The target is a bacterial HEPN domain-containing protein.

Target sequence: MNEIYKISEAKFFVARMEESVHDREAFRYYLSAFLAAARSVTKYAQEESSSKGRQQWYLQSIVGNDVLRHGTHAGGVRHRFADWPESEDPIGSKQRHSKSLIGLSQRYIEELEKFVQRGMKEGILSG

Starting minibinder sequence: MSRLARDLRAQGISLDSLDESEQNRASQLYEVLLERDGEGRSPAEMVGIAIVFMRDLGLDLPVTEEQERAVDEAEARYRASQ

Folding the sequences together gives this model.
């Protein structure tokens, strides 16, 4: 499985989240699918880095980036989505909350792209 | 004995709940944290920070209720400094 393909999958589900802001159930399904795809990026990167003896590079990358660190673990991701690096948006409107989650998801994708590109430039990740 | 194991032992905490692979990953994480965040912090504070990061990365290390308060204090100071 390729890190770039999982980033593309995550982007697909964010687009579905955007289309579903007025459909709570569909939005939640697409959010769940997005998180699974996004976490797979760092999971594969960890496995690939480890297989090449570059686990330290992976850890330095994740520790130094709160967005990536909070996104890496399933329990942490679901919990941390409300504690994302920007202020947690209080639940007052489903549409406002959904737009906040979309913004966080897009920020996660941006950081994943930078991380994968850096790993490819350094010859660690195949992309 | 890794630096993490030594510093944890000074706080009464062992790595025995983790397998060898997990202990190696935790030790590598600690070295990264020491390099990035260790200046001006005691080993006791750095252990608390390490436990927080270990949890975030799926390396859960059980601690006593009293130790949990110390971890919470270290986390609070760390977040305030960011």
């Amino acid at each position: 499985m390729n890190e770039i393909y999982k980033i593309s999958e995550a982007k697909f589900f964010v687009a579905r989240m955007e289309e579903s802001v007025h459909d709570r159930e569909a939005f939640r399904y697409y959010l769940s699918a997005f998180l699974a795809a996004a976490r797979s990026v760092t999971k594969y990167a960890q496995e690939e880095s480890s297989s090449k003896g570059r686990q330290q590079w992976y850890l330095q990358s994740i520790v130094g980036n709160d967005v990536l660190r909070h996104g890496t673990h399933a329990g942490g991701v679901r919990h941390r989505f409300a504690d994302w690096p920007e202020s947690e948006d209080p639940i007052g409107s489903k549409q406002r909350h959904s737009k906040s989650l979309i913004g966080l998801s897009q920020r996660y994708i941006e950081e994943l792209e930078k991380f994968v590109q850096r790993g490819m430039k350094e010859g660690i990740l195949s992309g | 004995m890794s630096r993490l194991a030594r510093d944890l032992r000074a706080q009464g905490i062992s790595l025995d709940s983790l397998d060898e692979s997990e202990q190696n990953r935790a030790s590598q994480l600690y070295e990264v944290l020491l390099e990035r965040d260790g200046e001006g912090r005691s080993p006791a504070e750095m252990v608390g920070i390490a436990i927080v990061f270990m949890r975030d990365l799926g390396l859960d290390l059980p601690v006593t209720e009293e130790q949990e308060r110390a971890v919470d204090e270290a986390e609070a100071r760390y977040r305030a400094s960011q």

Nothing here has been measured: all structures and effects on binding are computed predictions.

## Trial 1: V32 and D56

Predicted binding with V32Y and D56Q worsens sharply. In the starting design, binder V32 on helix 2 sits against target Q56, Q60 and V63, while binder D56 on helix 3 forms a salt bridge with target R69. Tyrosine may be too large for the valine's space, and glutamine gives up the negative charge. The variant cannot be placed reliably on the target, so both explanations are inferences.

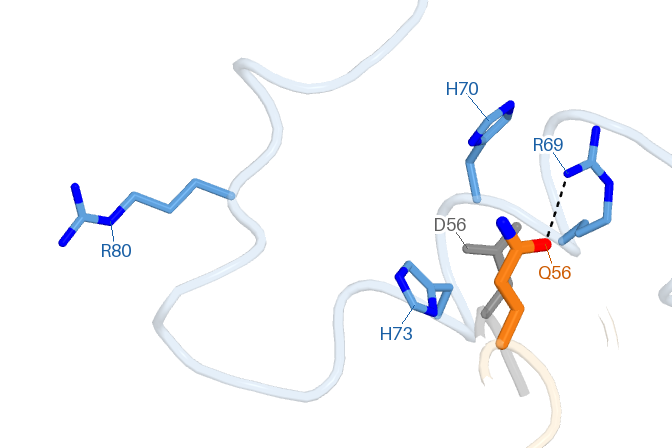
Binder change D56Q, with the old side chain in gray, the new one in orange, and target R69, H70, H73 and R80 in blue. Here and below, any dashes link polar atoms that lie close in one sampled model; the text goes by what most predictions agree on, which may be fewer bonds.

## Trial 2: Q28, R36 and D56

Modeling suggests that Q28Y, R36K and D56S together greatly loosen binding versus the running best. Beforehand, binder Q28 on helix 2 grazes target Q55, Q56 and L59, and binder R36 rests on target V63. The new contacts are uncertain, but serine cannot replace aspartate in a salt bridge, which may account for part of the loss.

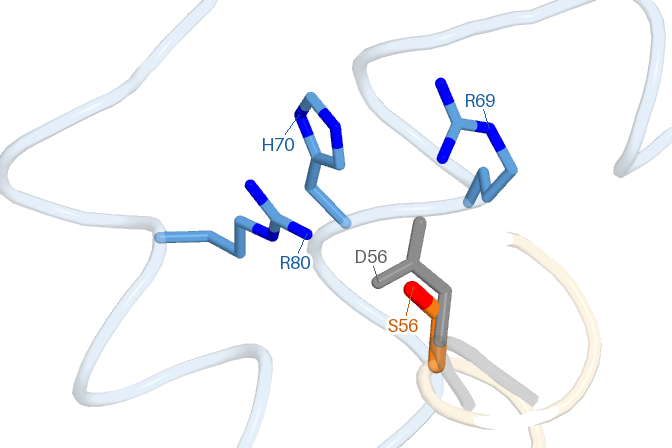
Binder change D56S, laid onto the earlier pose, near target R69, H70 and R80.

## Trial 3: Q28 and R36

For the variant with Q28T and R36E, computed binding is far weaker than that of the running best. Both changes lie on helix 2. Threonine is less suited to a helix than glutamine, and glutamate shortens the side chain that lay against target V63 and reverses its charge. With no dependable pose, neither change can be singled out.

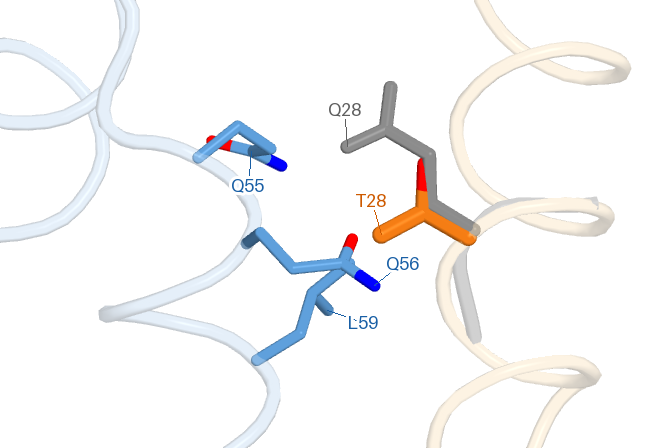
Binder change Q28T, overlaid on the earlier pose, with target Q55, Q56 and L59.

## Trial 4: F53, D56 and L57

If the binder is given F53L, D56N and L57R, it will likely bind much worse. On helix 3, binder F53 spans target V63 and R69, and binder L57 lightly brushes target L59, I62, R69 and H73. The changes remove an aromatic ring, neutralize the aspartate and put a positive charge near target R69. Any of these could explain why no clear binding mode emerges.

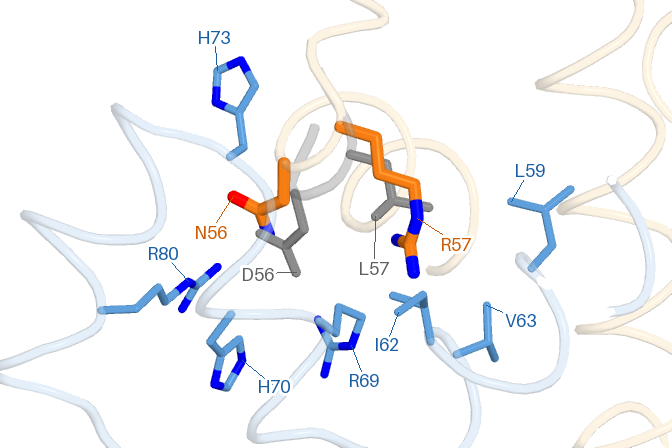
Binder changes D56N and L57R, laid onto the earlier pose, near target L59, I62, R69 and H73.

## Trial 5: Q28, F53 and D56

Modeled binding with Q28Y, F53V and D56E falls steeply, and the binder's placement becomes uncertain. Glutamate retains the charge that pairs with target R69, so that charge alone appears insufficient. Its extra length, the smaller side chain facing target V63 and R69, or the added bulk at binder position 28 could each contribute.

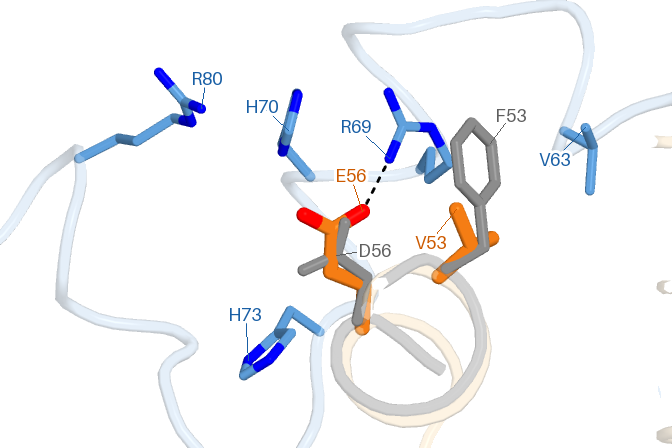
Binder changes D56E and F53V with target V63, R69, H70, H73 and R80.

## Trial 6: Q28, L29 and F53

The prediction for Q28E, L29Y and F53N is much looser binding than the running best, with no reliable pose. Binder L29 on helix 2 originally just reaches target L59 and V63. Tyrosine may crowd that spot, while the small, polar asparagine is probably a poor substitute for phenylalanine against target V63.

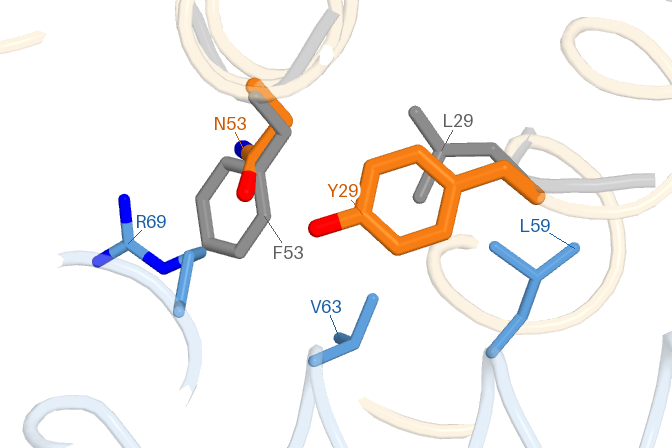
Binder changes F53N and L29Y, overlaid on the earlier pose, with target L59, V63 and R69.

## Trial 7: V32, L33 and F53

The variant carrying V32A, L33F and F53P has far weaker predicted binding. All three original residues meet target V63, binder L33 only faintly. The new contacts cannot be trusted, but alanine offers less packing surface, phenylalanine needs more room, and proline probably distorts helix 3. The starting design remains the running best.

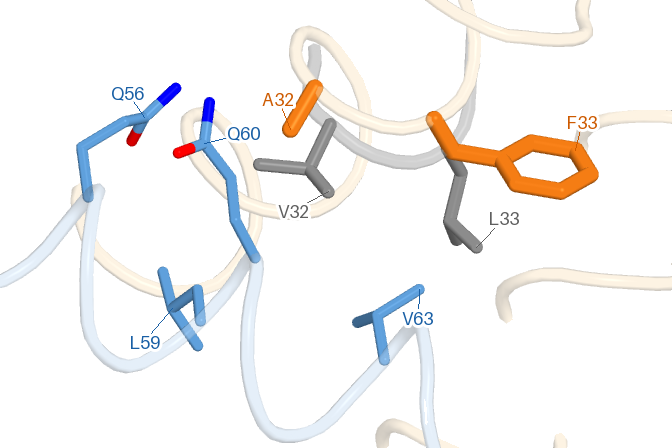
Binder changes V32A and L33F, laid onto the earlier pose, with target Q56, L59, Q60 and V63.

## Trial 8: D72 and E75

Given D72N and E75Y, the binder is expected to bind much better. Neither original helix 4 residue has a steady contact with the target. Binder Y75 now hydrogen-bonds to target R69, joining binder F53 and D56 around that arginine, while binder N72 stays out of contact.

The reach of the tyrosine and its hydroxyl offer a plausible explanation, although the removal of two negative charges may also matter. Both changes are carried forward.

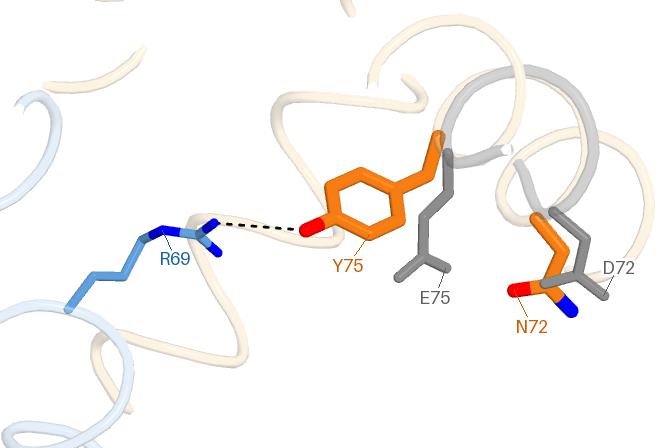
Binder changes E75Y and D72N with target R69.

## Trial 9: R36 and D56

Predicted binding with R36K and D56E worsens. Binder K36 settles against target V63 and G64, which the arginine only grazed. Binder E56 keeps the salt bridge to target R69 but lies against target H73 instead of the arginine, and its backbone hydrogen bond moves from target H73 to A74. The longer acid may fit less neatly, though its effect is not isolated. Neither change is kept.

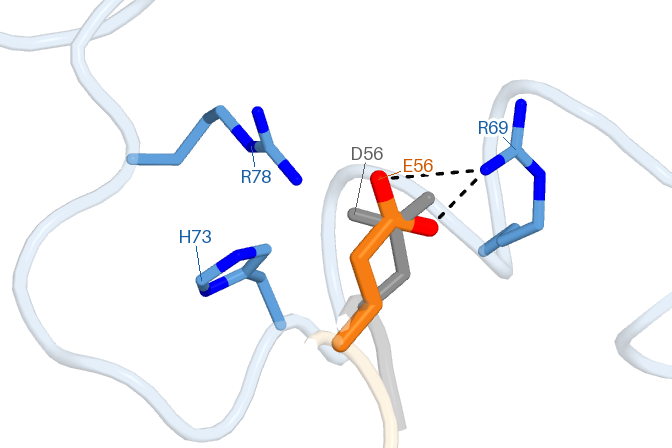
Binder change D56E with target R69, H73 and R78.

## Trial 10: E20, R25 and V52

The modeled complex suggests that E20P, R25M and V52A tighten binding. On helix 2, binder R25 lay against target Q55 alone, whereas methionine reaches target Q46, Q55 and L59. Binder Q28 also gains a hydrogen bond to the backbone of target Q56.

A flexible, nonpolar side chain plausibly suits the leucine and the carbon portions of the glutamines. Binder positions 20 and 52 make no steady contact before or after, but could act through helix stability. All three changes enter the running best.

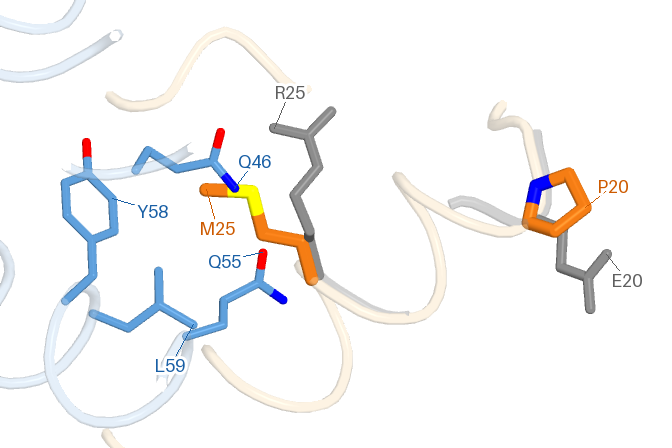
Binder changes R25M and E20P with target Q46, Q55, Y58 and L59.

## Trial 11: D56, L57 and Y75

With D56P, L57F and Y75G, computed binding is far weaker than that of the running best, and no credible pose remains. Proline and glycine cannot supply the salt bridge and side-chain hydrogen bond to target R69, and both tend to destabilize helices. These likely costs obscure any effect of a larger ring near target L59, I62 and T72.

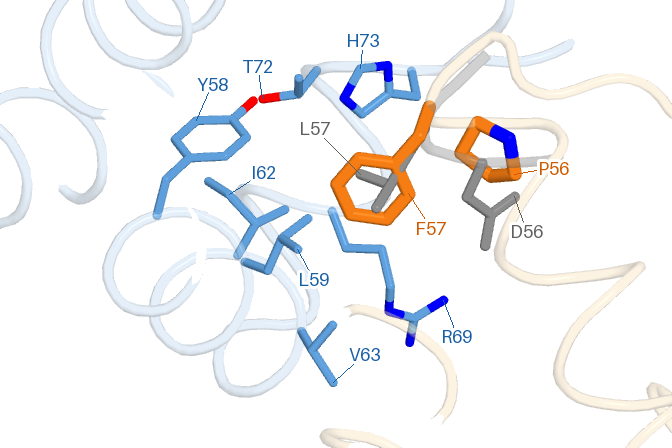
Binder changes D56P and L57F near target L59, I62, R69, T72 and H73.

## Trial 12: E35 and L57

If the binder receives E35Q and L57E, it will likely bind about as well as before. Binder position 35 has no steady contact in either form. Binder L57 only skimmed target L59, I62 and T72, whereas glutamate rests against target Y58 and hydrogen-bonds to it.

Elsewhere, binder L29 and Y75 gain packing, but binder Q28 loses its packing on target Q55, and backbone hydrogen bonds to target H73 give way to a different bond from binder D56. Gains and losses may cancel, and the running best is unchanged.

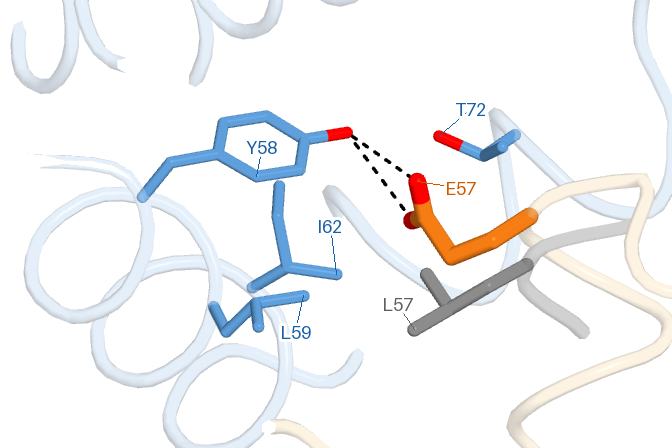
Binder change L57E with target Y58, L59, I62 and T72.

## Trial 13: M46 and F53

Modeled binding with M46I and F53T declines. Binder position 46 stays off the interface. Binder T53 hydrogen-bonds to target R69 but lacks the ring's packing against target V63 and R69. The salt bridge from binder D56 also disappears, and binder R36 comes close to the like-charged target R69.

Binder Y75 gains contact with target H70, apparently too little compensation. The phenylalanine may help hold target R69 in place for its other partners.

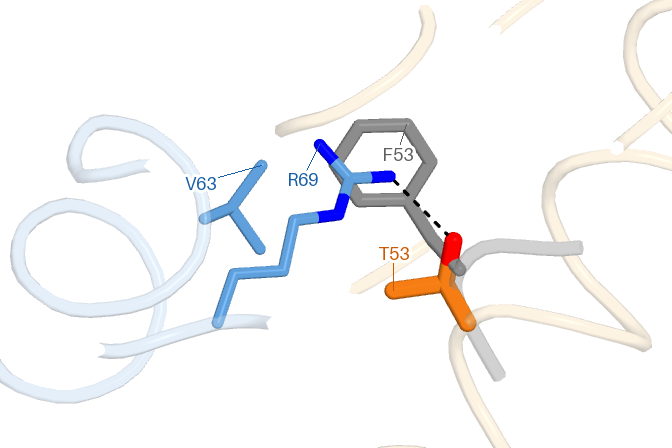
Binder change F53T with target V63 and R69.

## Trial 14: N24, V32 and E39

The modeled complex suggests that N24R, V32I and E39R leave binding about the same. Binder I32 keeps target Q60 and V63 and trades target Q56 for L59, so a slightly larger branched side chain seems tolerated. Neither new arginine engages the target steadily. Binder R79 gains a salt bridge with target D66, and binder Q28 exchanges its earlier contacts for a hydrogen bond to target Q55. The changes are not kept.

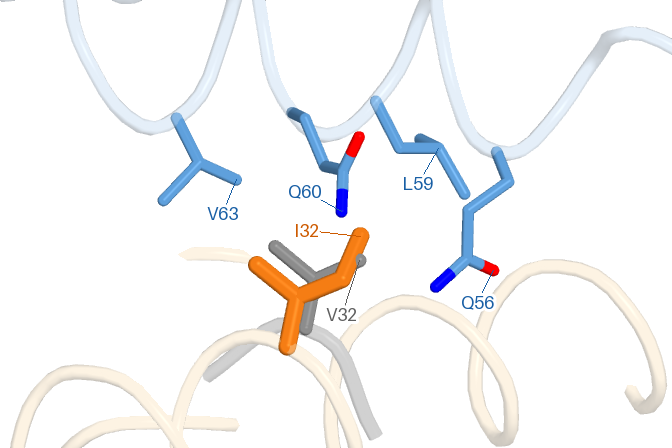
Binder change V32I with target Q56, L59, Q60 and V63.

## Trial 15: Q28, F53 and T64

For the variant with Q28M, F53T and T64S, predicted binding is far weaker and the pose is unresolved. Methionine lacks the amide of binder Q28, which hydrogen-bonded to the backbone of target Q56, and the ring at binder position 53 is again missing. Binder T64 lies in a loop with no steady target contact. The drop exceeds that in trial 13, which hints that the changes accompanying F53T matter too.

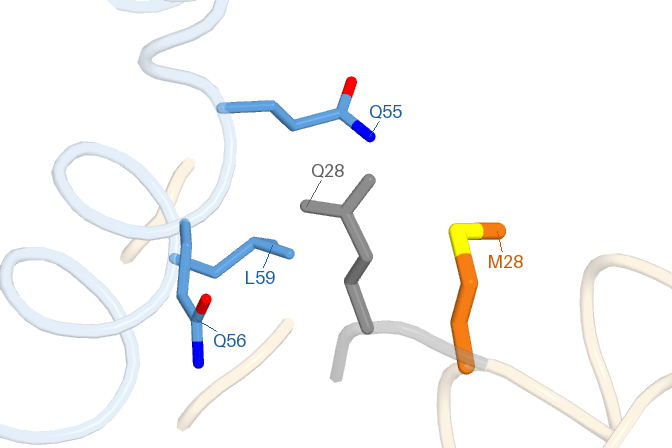
Binder change Q28M, laid onto the earlier pose, with target Q55, Q56 and L59.

## Trial 16: M25 and L33

Given M25E and L33S, the binder is expected to bind much worse. Binder M25 covered target Q46, Q55 and L59, and binder L33 lay at the edge of target V63. The variant has no trustworthy placement, but making both residues polar probably weakens the hydrophobic face of helix 2 or the binder's own fold.

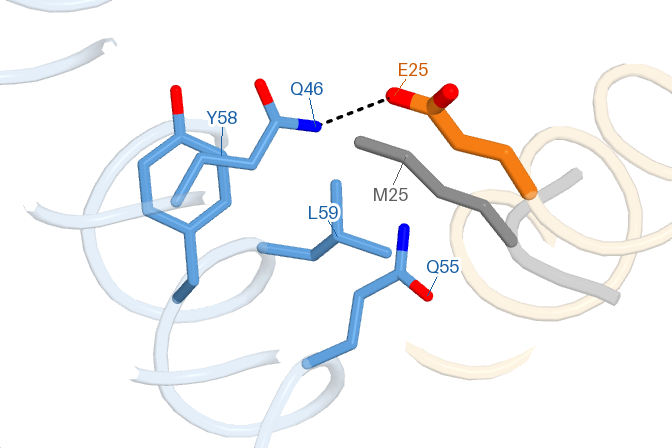
Binder change M25E with target Q46, Q55, Y58 and L59.

## Trial 17: E39, L57 and D60

Predicted binding with E39K, L57E and D60Y improves. Binder E57 again replaces the leucine's light contacts with packing and a hydrogen bond to target Y58. The pose shifts: binder L29 and V32 now rest on target L59, and binder D56 on target T72. Binder M25 leaves target L59, and binder Q28 loses its hold on target Q55 and Q56.

Binder loop positions 39 and 60 have no steady target contact before or after. Since L57E brought no net gain alongside E35Q, the loop changes may help indirectly, but the contacts do not show how. All three are carried forward.

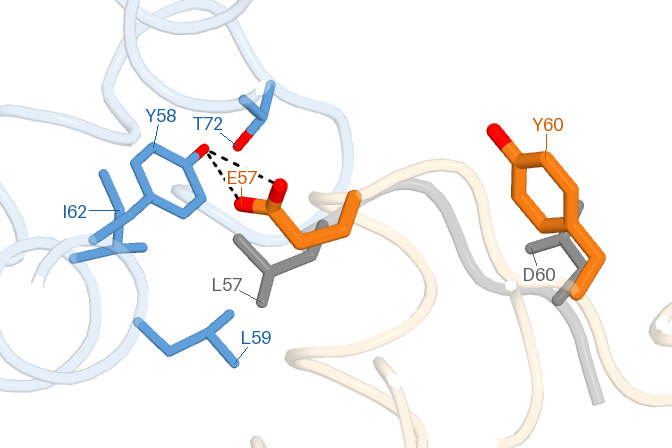
Binder changes L57E and D60Y with target Y58, L59, I62 and T72.

## Trial 18: A52, F53 and D56

The modeled complex suggests that A52S, F53V and D56Q loosen binding. Binder S52 loses the alanine's faint contact with target A74, and binder V53 reaches target R69 but no longer V63. Binder D56 had paired with target R69 and hydrogen-bonded to target T72 and the backbone of A74 and G75; glutamine instead contacts target H73 and R39.

Binder Y75 also moves its hydrogen bond from target R69 to H70. The weakened network around target R69 is a likely cause, and the running best stands.

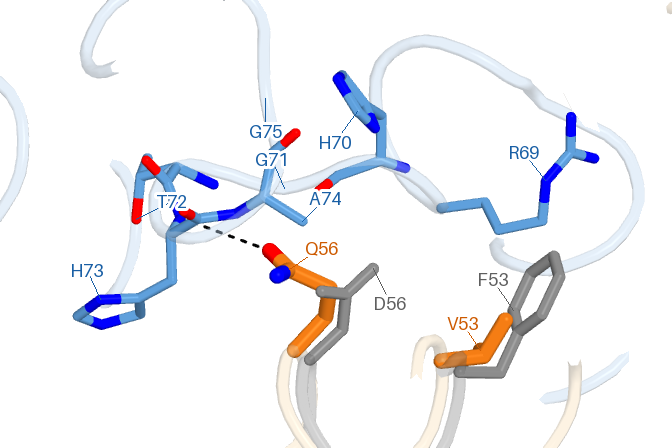
Binder changes D56Q and F53V near target R69, H70, T72, H73, A74 and G75.

## The best design and what the target favors

The best design comes from trial 17 and is predicted to bind far better than the start, with a confidently modeled interface. It carries E20P, R25M, E39K, V52A, L57E, D60Y, D72N and E75Y.

Final sequence: MSRLARDLRAQGISLDSLDPSEQNMASQLYEVLLERDGKGRSPAEMVGIAIAFMRDEGLYLPVTEEQERAVNEAYARYRASQ

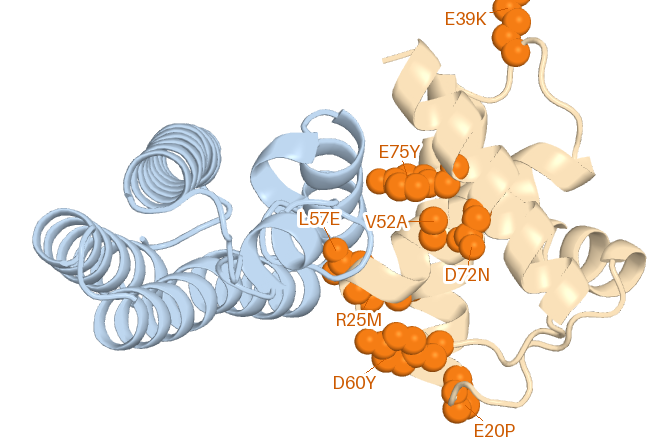
The whole final complex, with the target in pale blue, the binder in pale orange, and side chains that differ from the start as orange spheres.

The predictions favor surrounding target R69 with an aromatic ring at binder position 53, a short acid at 56 and a hydrogen-bonding tyrosine at 75. Binder F53 also covers target V63, and binder D56 ties into the target loop at T72, A74 and G75. Every variant replacing either residue fares worse, although each carries other changes too.

Along helix 2, the predictions favor nonpolar side chains of moderate size. Binder M25 lies against target Q46 and Q55, while binder L29, V32 and L33 cover the patch around target L59 and V63, with isoleucine apparently tolerated at 32. Glutamate at binder position 57 suits target Y58, though a gain appears only together with E39K and D60Y.

The predictions disfavor combinations that make the helix 2 face polar, crowd it with aromatic rings, or put proline or glycine at helical contact positions. Above all, they argue against shrinking binder F53 or lengthening or neutralizing binder D56.